The target was the chi subunit of DNA polymerase III from Gammaproteobacteria.

Target sequence: MPQVEFYSIESQSDSSSDSSSDSKSDSSSGSKPEAKPSKLPIAHIVEVITRGYRKGQKIFINAESKYQAEMLDEKLWTQDAKSFLPHQLVGEDENTKPPIEIGFGQNPSIRADILINLADEVPAFYQPMKWIFEYAYGDEEKKEKARAKFRFYRQQNCLINHRKISG

Starting nanobody, numbered sequentially along the chain: EVQLVESGGGVVQPGGSLRLSCAASGFTFRDYFMSWVRQAPGKGPEWVSSIGSKFGTTLYADSVKGRFTISRDNSKNTLYLQMNSLRPEDTALYYCARDVRIGGFIHIDYSSQGTLVTVSS

Here is the predicted structure of the unmutated complex.
Amino acid sequence: MPQVEFYSIESQSDSSSDSSSDSKSDSSSGSKPEAKPSKLPIAHIVEVITRGYRKGQKIFINAESKYQAEMLDEKLWTQDAKSFLPHQLVGEDENTKPPIEIGFGQNPSIRADILINLADEVPAFYQPMKWIFEYAYGDEEKKEKARAKFRFYRQQNCLINHRKISG
Amino acid sequence: EVQLVESGGGVVQPGGSLRLSCAASGFTFRDYFMSWVRQAPGKGPEWVSSIGSKFGTTLYADSVKGRFTISRDNSKNTLYLQMNSLRPEDTALYYCARDVRIGGFIHIDYSSQGTLVTVSS
Repeated sequence: MPQVEFYSIESQSDSSSDSSSDSKSDSSSGSKPEAKPSKLPIAHIVEVITRGYRKGQKIFINAESKYQAEMLDEKLWTQDAKSFLPHQLVGEDENTKPPIEIGFGQNPSIRADILINLADEVPAFYQPMKWIFEYAYGDEEKKEKARAKFRFYRQQNCLINHRKISG
Repeated sequence: EVQLVESGGGVVQPGGSLRLSCAASGFTFRDYFMSWVRQAPGKGPEWVSSIGSKFGTTLYADSVKGRFTISRDNSKNTLYLQMNSLRPEDTALYYCARDVRIGGFIHIDYSSQGTLVTVSS
């Protein structure tokens, strides 16, 4: 049964960034300006990958699209041997199976310990994972998809740690 | 046939600037990562900088970070290296290279012949 690390990503609101006063009152009533959607926390995702790799764990990233998978594939590229995170897109080279694999709906070709799920739905291959990382960010439509995933894991009796971080 | 043709080398005083260009042909330039490599007289090759294909991810050697800027124009099939605050230790033959990446690490399969950059007072 996987342990789910579920991150809610908070965005900064232009109207809520006023810091000219010492006293702040949290009010849930009244009209508020439209907040900017939070962004995918790429730095946090890279940190999760780096820590898992250094502990000898295998990682599968389930991207929401081919575009996102290719972006992450490029972001992990390095010339520095100390920062090297051996990785590939699923199916890129059948002869290599690096410990970090990126897909966008495909089944993993490696036996991963960690799933980083960026897709709107929980992938069918989630069950054998030891750890699952989920992110709730973006506009209300994406946040509703994240809430549906949270309910799914709860219905499966997964252990869920829910945390908030800044996006 | 893959061709990489560089230009823009020359002699410059310390603190000066130069911009190198590398015209690519014979392959789909936008699909490949690209690198700049230099070789100082009597030394082995030294990686300088690299740029990703679609997303413009850039990497720099510590020795040039903050002074050099790699860029590309996919519509012109051209790679650039803007070199500012040049130092005598930047004196080298500079060449551009195509990077096919293996496992997410640099792997050069073609390179240009090079353009000489000399930094001296």

All structures and effects described here were computed, and none was confirmed by experiment.

## Mutant 1: T57N/F105V

With T57N/F105V, affinity for the target was predicted to increase. The starting nanobody had no reliable docking, but this mutant settled into place. N57, in CDR2, hydrogen-bonded to the target's helical E74 and packed against E74 and T78, while V105, in CDR3, only grazed target W77. This comparison could not separate the two swaps, and both entered the parent sequence.

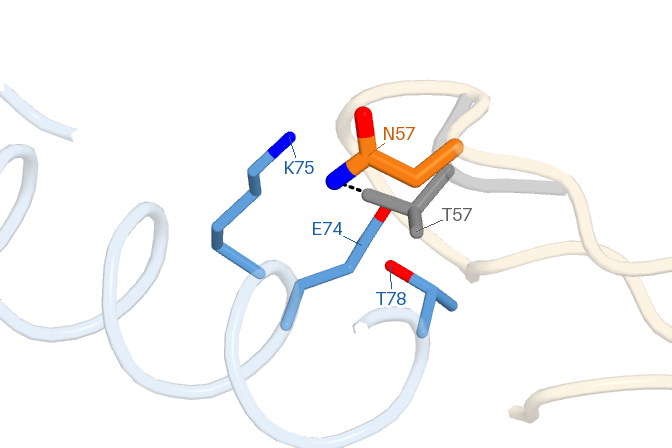
T57N with target E74, K75 and T78, showing the old side chain in gray, the new one in orange and target residues in blue. Only one of the repeated predictions is pictured each time, with dashes for its possible hydrogen bonds; the text counts only contacts that most of the models share.

## Mutant 2: G103M

Predicted affinity after G103M stood far below that of the parent sequence. The glycine had only brushed target D93 and T96, yet methionine left no dependable pose. The loop may have needed glycine's small size or backbone freedom.

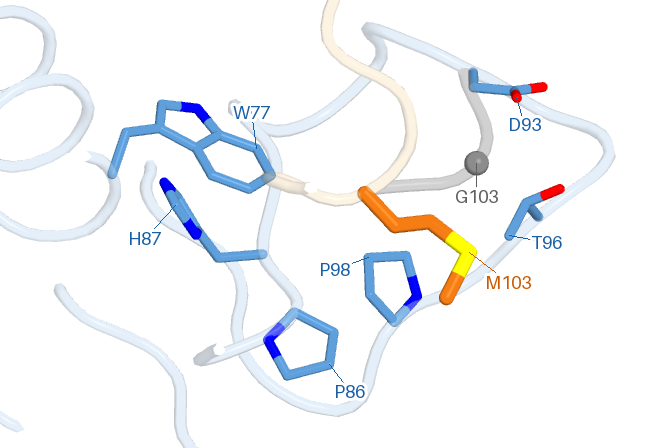
G103M laid onto the parent's pose, with target W77, P86, H87, D93, T96 and P98.

## Mutant 3: F33R

For F33R, modelled binding was much weaker. The CDR1 phenylalanine had lain against target E74 and W77, and with arginine the docking became uncertain. A positive charge might seem suited to E74, but it apparently could not replace the ring's packing.

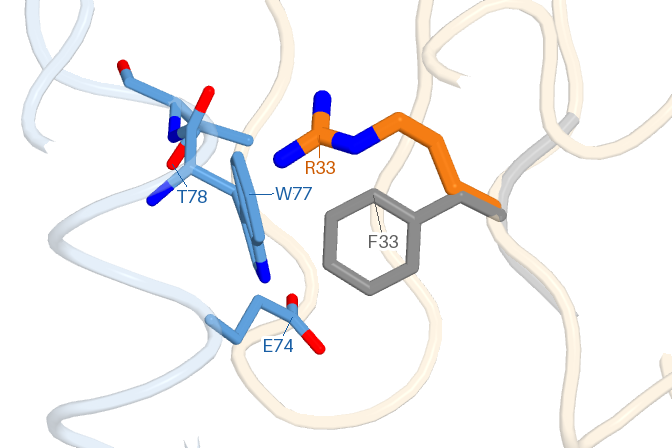
F33R superimposed on the parent's pose, beside target E74, W77 and T78.

## Mutant 4: V105P

With V105P, affinity was expected to fall sharply. Valine had scarcely reached target W77, so lost packing hardly explained why the complex no longer settled. Proline restricts the backbone and removes an amide hydrogen, either of which could have disturbed CDR3.

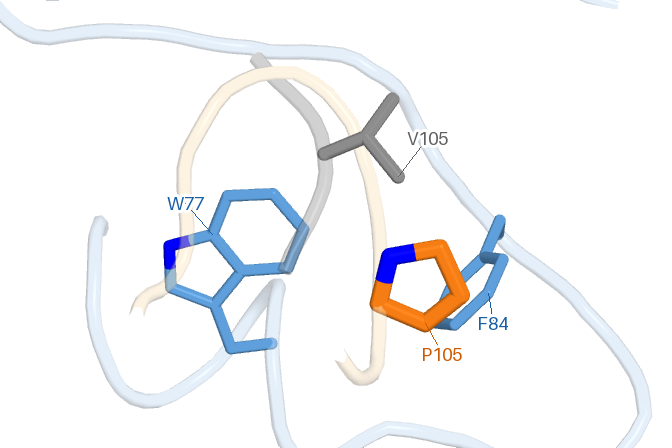
V105P laid onto the parent's pose, near target W77 and F84.

## Mutant 5: F33Y

After F33Y, computed affinity lay far below the parent's. One added hydroxyl on the ring that had packed against target E74 and W77 left no credible pose. Taken with the arginine result, this suggested a snug site with little tolerance for polar groups.

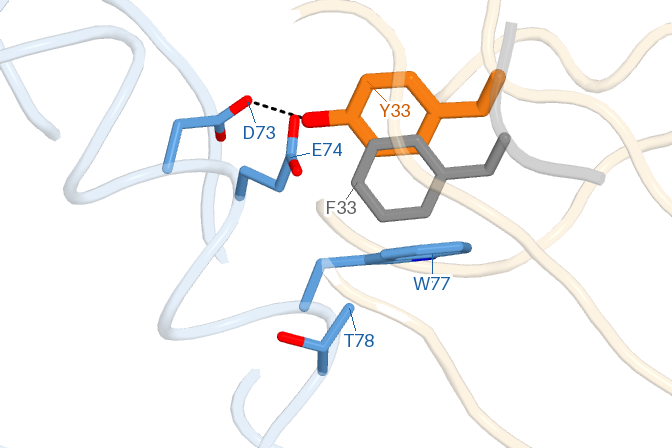
F33Y with target D73, E74, W77 and T78.

## Mutant 6: F55I

For F55I, predicted binding was much lower. F55 had covered Y67, E70, M71 and E74 on the target helix and made a backbone hydrogen bond to E74. The mutant could not be placed reliably, perhaps because isoleucine, though hydrophobic, is too short and branched to span that patch.

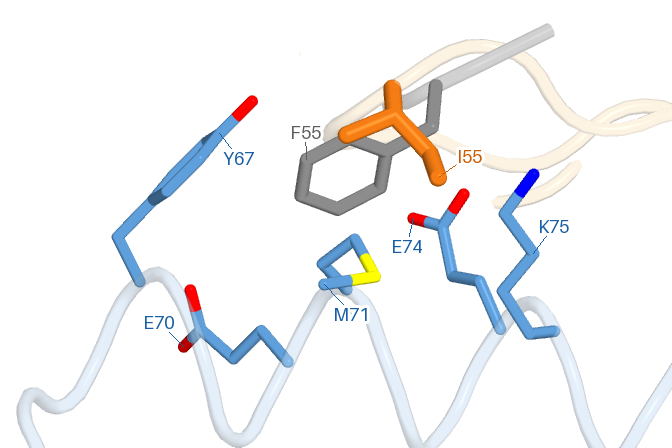
F55I with target Y67, E70, M71, E74 and K75.

## Mutant 7: G104E

G104E was predicted to cut affinity steeply. Glycine had sat in light contact with target W77, P86, H87 and P98, and glutamate gave no convincing arrangement. A charged side chain probably had neither room nor enough solvent among those rings.

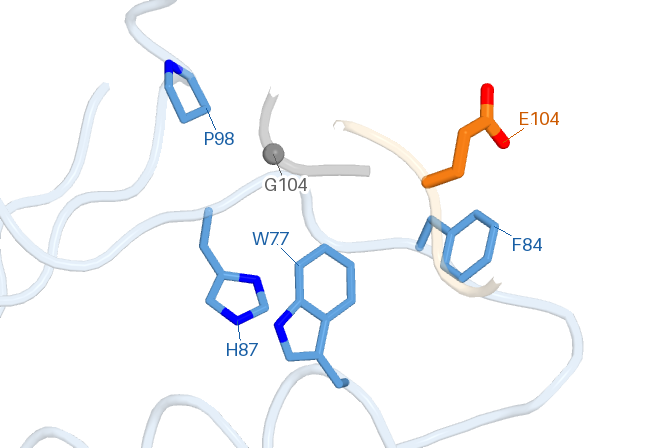
G104E overlaid on the parent's pose, with target W77, F84, H87 and P98.

## Mutant 8: I106D

Modelled affinity after I106D ended up far beneath the parent's. Isoleucine had rested on target W77, whereas aspartate left the docking unresolved. A short carboxylate offers an indole little surface, and this acidic stretch of the target may also have repelled it.

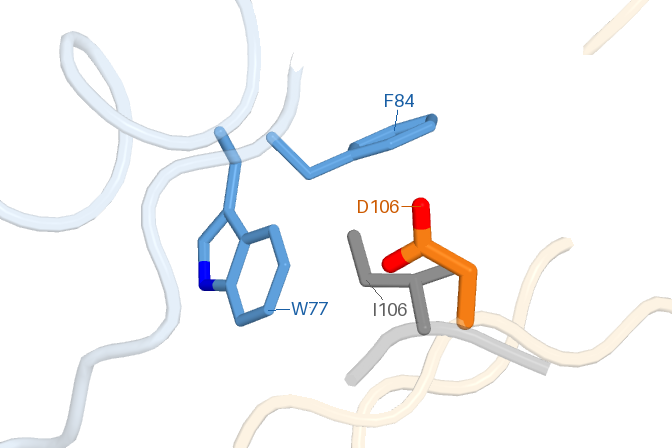
I106D beside target W77 and F84.

## Mutant 9: R101E/G104L

For R101E/G104L, computed binding was far weaker. R101 had formed salt bridges with target D73 and E92 and leaned on W77, while G104 had skimmed target W77, P86, H87 and P98. No trustworthy pose remained. Charge reversal, crowding by leucine or both could have been responsible.

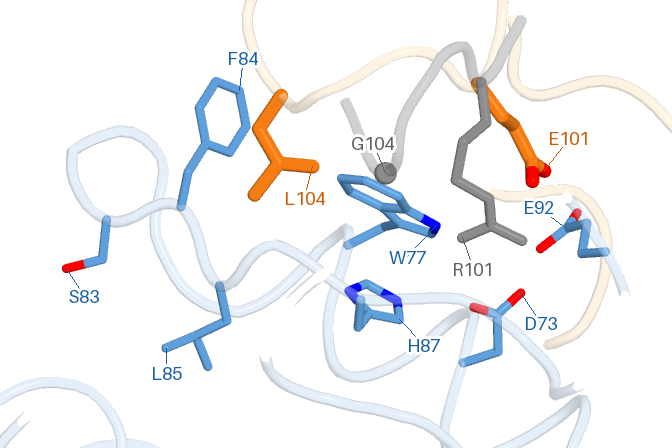
R101E/G104L laid onto the parent's pose, with target D73, W77, S83, F84, L85, H87 and E92.

## Mutant 10: V105F

With V105F, which restored the starting residue, predicted affinity rose. Phenylalanine traded valine's glancing contact with target W77 for packing on T96. Nearby, binder G103 gained a backbone hydrogen bond to T96, and binder I102 met target E92. R101 exchanged both its salt bridges for a hydrogen bond to the backbone of target W77, and N57 lost a hydrogen bond to target E74.

The larger ring seemed to seat CDR3 better overall, and this became the parent sequence. It differed from the start only by T57N, so the asparagine was favorable on its own.

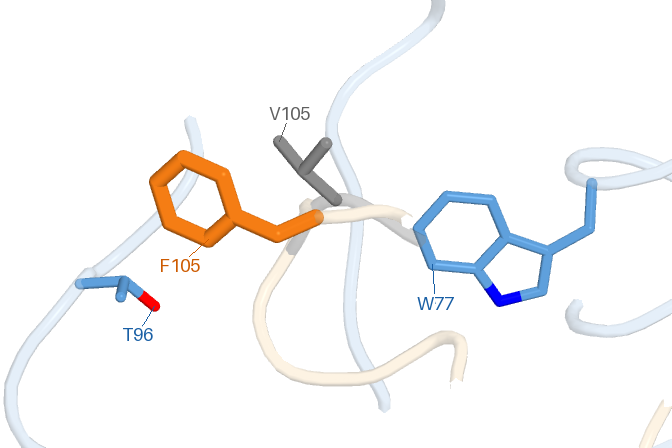
V105F with target W77 and T96.

## Mutant 11: F55Y

Expected affinity after F55Y stood far below that of the new parent. Phenylalanine had still covered target Y67, E70, M71 and E74, but tyrosine gave no well-defined complex. Since isoleucine had also fared badly, the patch appeared to need a flat ring without a polar tip.

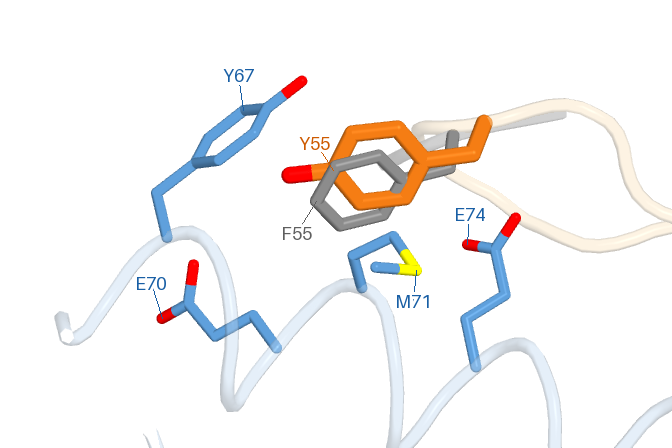
F55Y with target Y67, E70, M71 and E74.

## Mutant 12: G104W

For G104W, modelled binding was much lower. In the parent, G104 had made a main-chain hydrogen bond with the backbone of target H87. Tryptophan instead packed against target P86, T96, K97, P98 and P99, and the surrounding changes that had accompanied V105F were reversed. The extra surface apparently could not repay the loss of glycine's close approach.

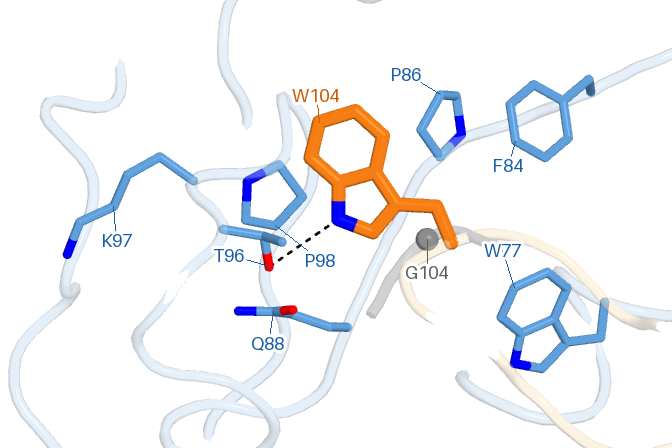
G104W with target W77, F84, P86, Q88, T96, K97 and P98.

## Mutant 13: L59F/F105L

L59F/F105L was predicted to decrease affinity. The nanobody shifted on the target: its residue 59 left T78, D80 and A81 for W77, and its residue 105 left T96 for T78, Q79 and F84. Binder W47 and S50 also moved onto W77, while binder D62 lost its salt bridge to target K82 and N57 came off target T78. The new placement seemed a poorer fit, though neither swap could be blamed alone.

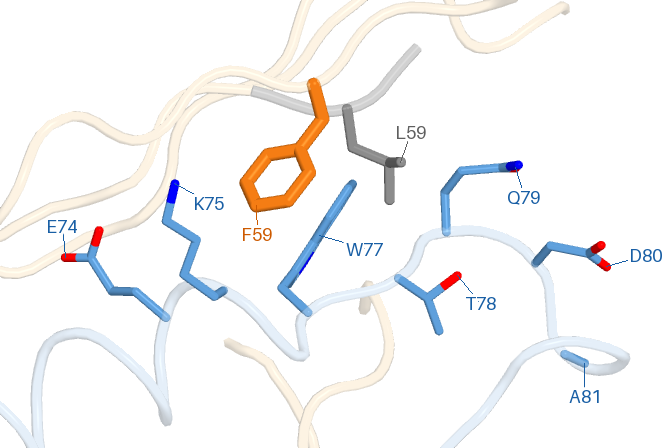
L59F with target E74, K75, W77, T78, Q79, D80 and A81.

## Mutant 14: L59D

After L59D, computed affinity sat below the parent's. Leucine had spanned target T78, D80 and A81, but aspartate reached only T78. Reduced packing and a like charge near D80 probably outweighed the hydrogen bond that N57 regained to target E74.

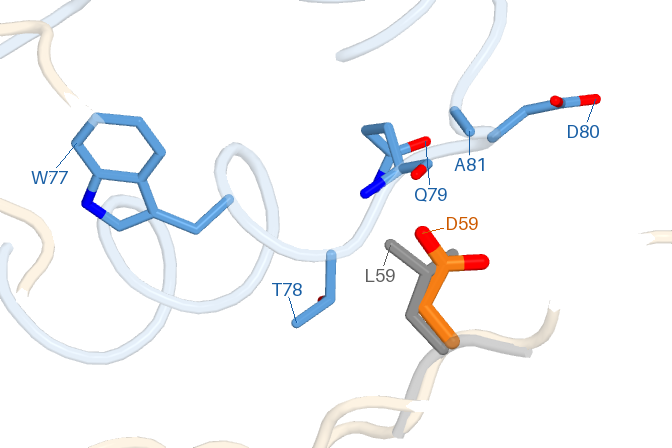
L59D with target W77, T78, Q79, D80 and A81.

## Mutant 15: I106R

For I106R, predicted binding was higher. Arginine kept the contact with target W77 and extended to F84. Its long chain and flat, cationic head suit aromatic rings, which could explain the contrast with aspartate. Binder R101 recovered its salt bridge to target D73 and hydrogen-bonded to the side chain and backbone of H87, releasing the W77 backbone. Binder I102 lost its packing on target E92, and G103 its bond to target T96. The swap was carried forward.

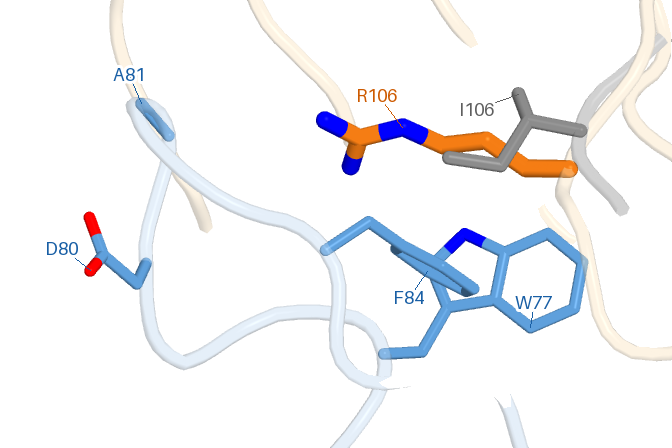
I106R with target W77, D80, A81 and F84.

## Mutant 16: S53P

With S53P, affinity was expected to increase. Serine had made a backbone hydrogen bond to target E74, and proline packed against that residue instead. Its ring may have stiffened CDR2 in a shape that fitted the helix. This swap was also kept.

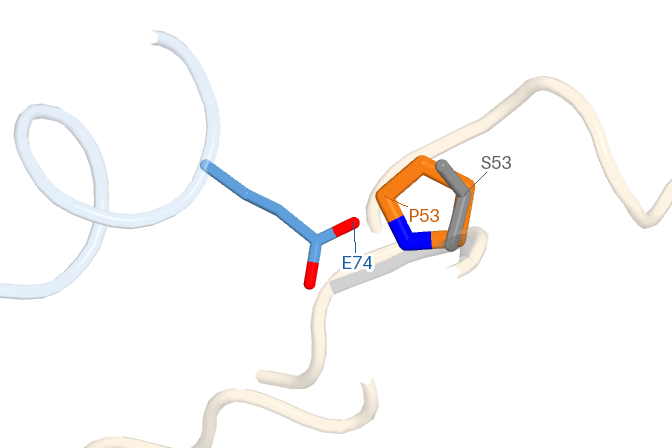
S53P beside target E74.

## What the predictions favored

The best design was the start plus S53P/T57N/I106R, with a confidently modelled interface and far better predicted binding.

Final sequence: EVQLVESGGGVVQPGGSLRLSCAASGFTFRDYFMSWVRQAPGKGPEWVSSIGPKFGNTLYADSVKGRFTISRDNSKNTLYLQMNSLRPEDTALYYCARDVRIGGFRHIDYSSQGTLVTVSS

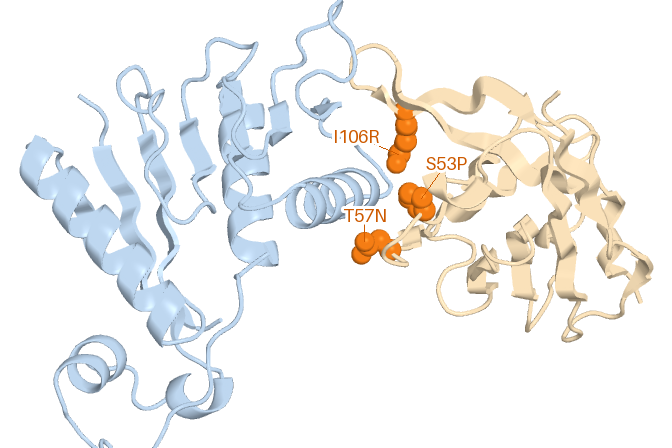
The final complex, with the target in pale blue, the binder in pale orange and side chains that differ from the start as orange spheres.

The predictions favored a binder built around target E74 and W77. Along that helix they preferred phenylalanine at binder positions 33 and 55, proline at 53 and asparagine at 57, with binder K54 pairing with target E70. Toward the following loop, hydrophobic L59 covered target T78, D80 and A81, supported by W47 on target A81 and D62 opposite target K82.

In CDR3, the favored design used R101 to bridge target D73 and E92 and hydrogen-bond to H87. It kept glycines at 103 and 104, the latter bonded to the target's H87 backbone, and set F105 against target P86 and R106 across target W77 and F84.

The predictions argued against tyrosine at binder position 33 or 55, loss of either ring, bulky replacements for the two glycines, proline at 105, and aspartate at 59 or 106. Glutamate at 101 and phenylalanine at 59 also looked risky, although each was tried only alongside another swap.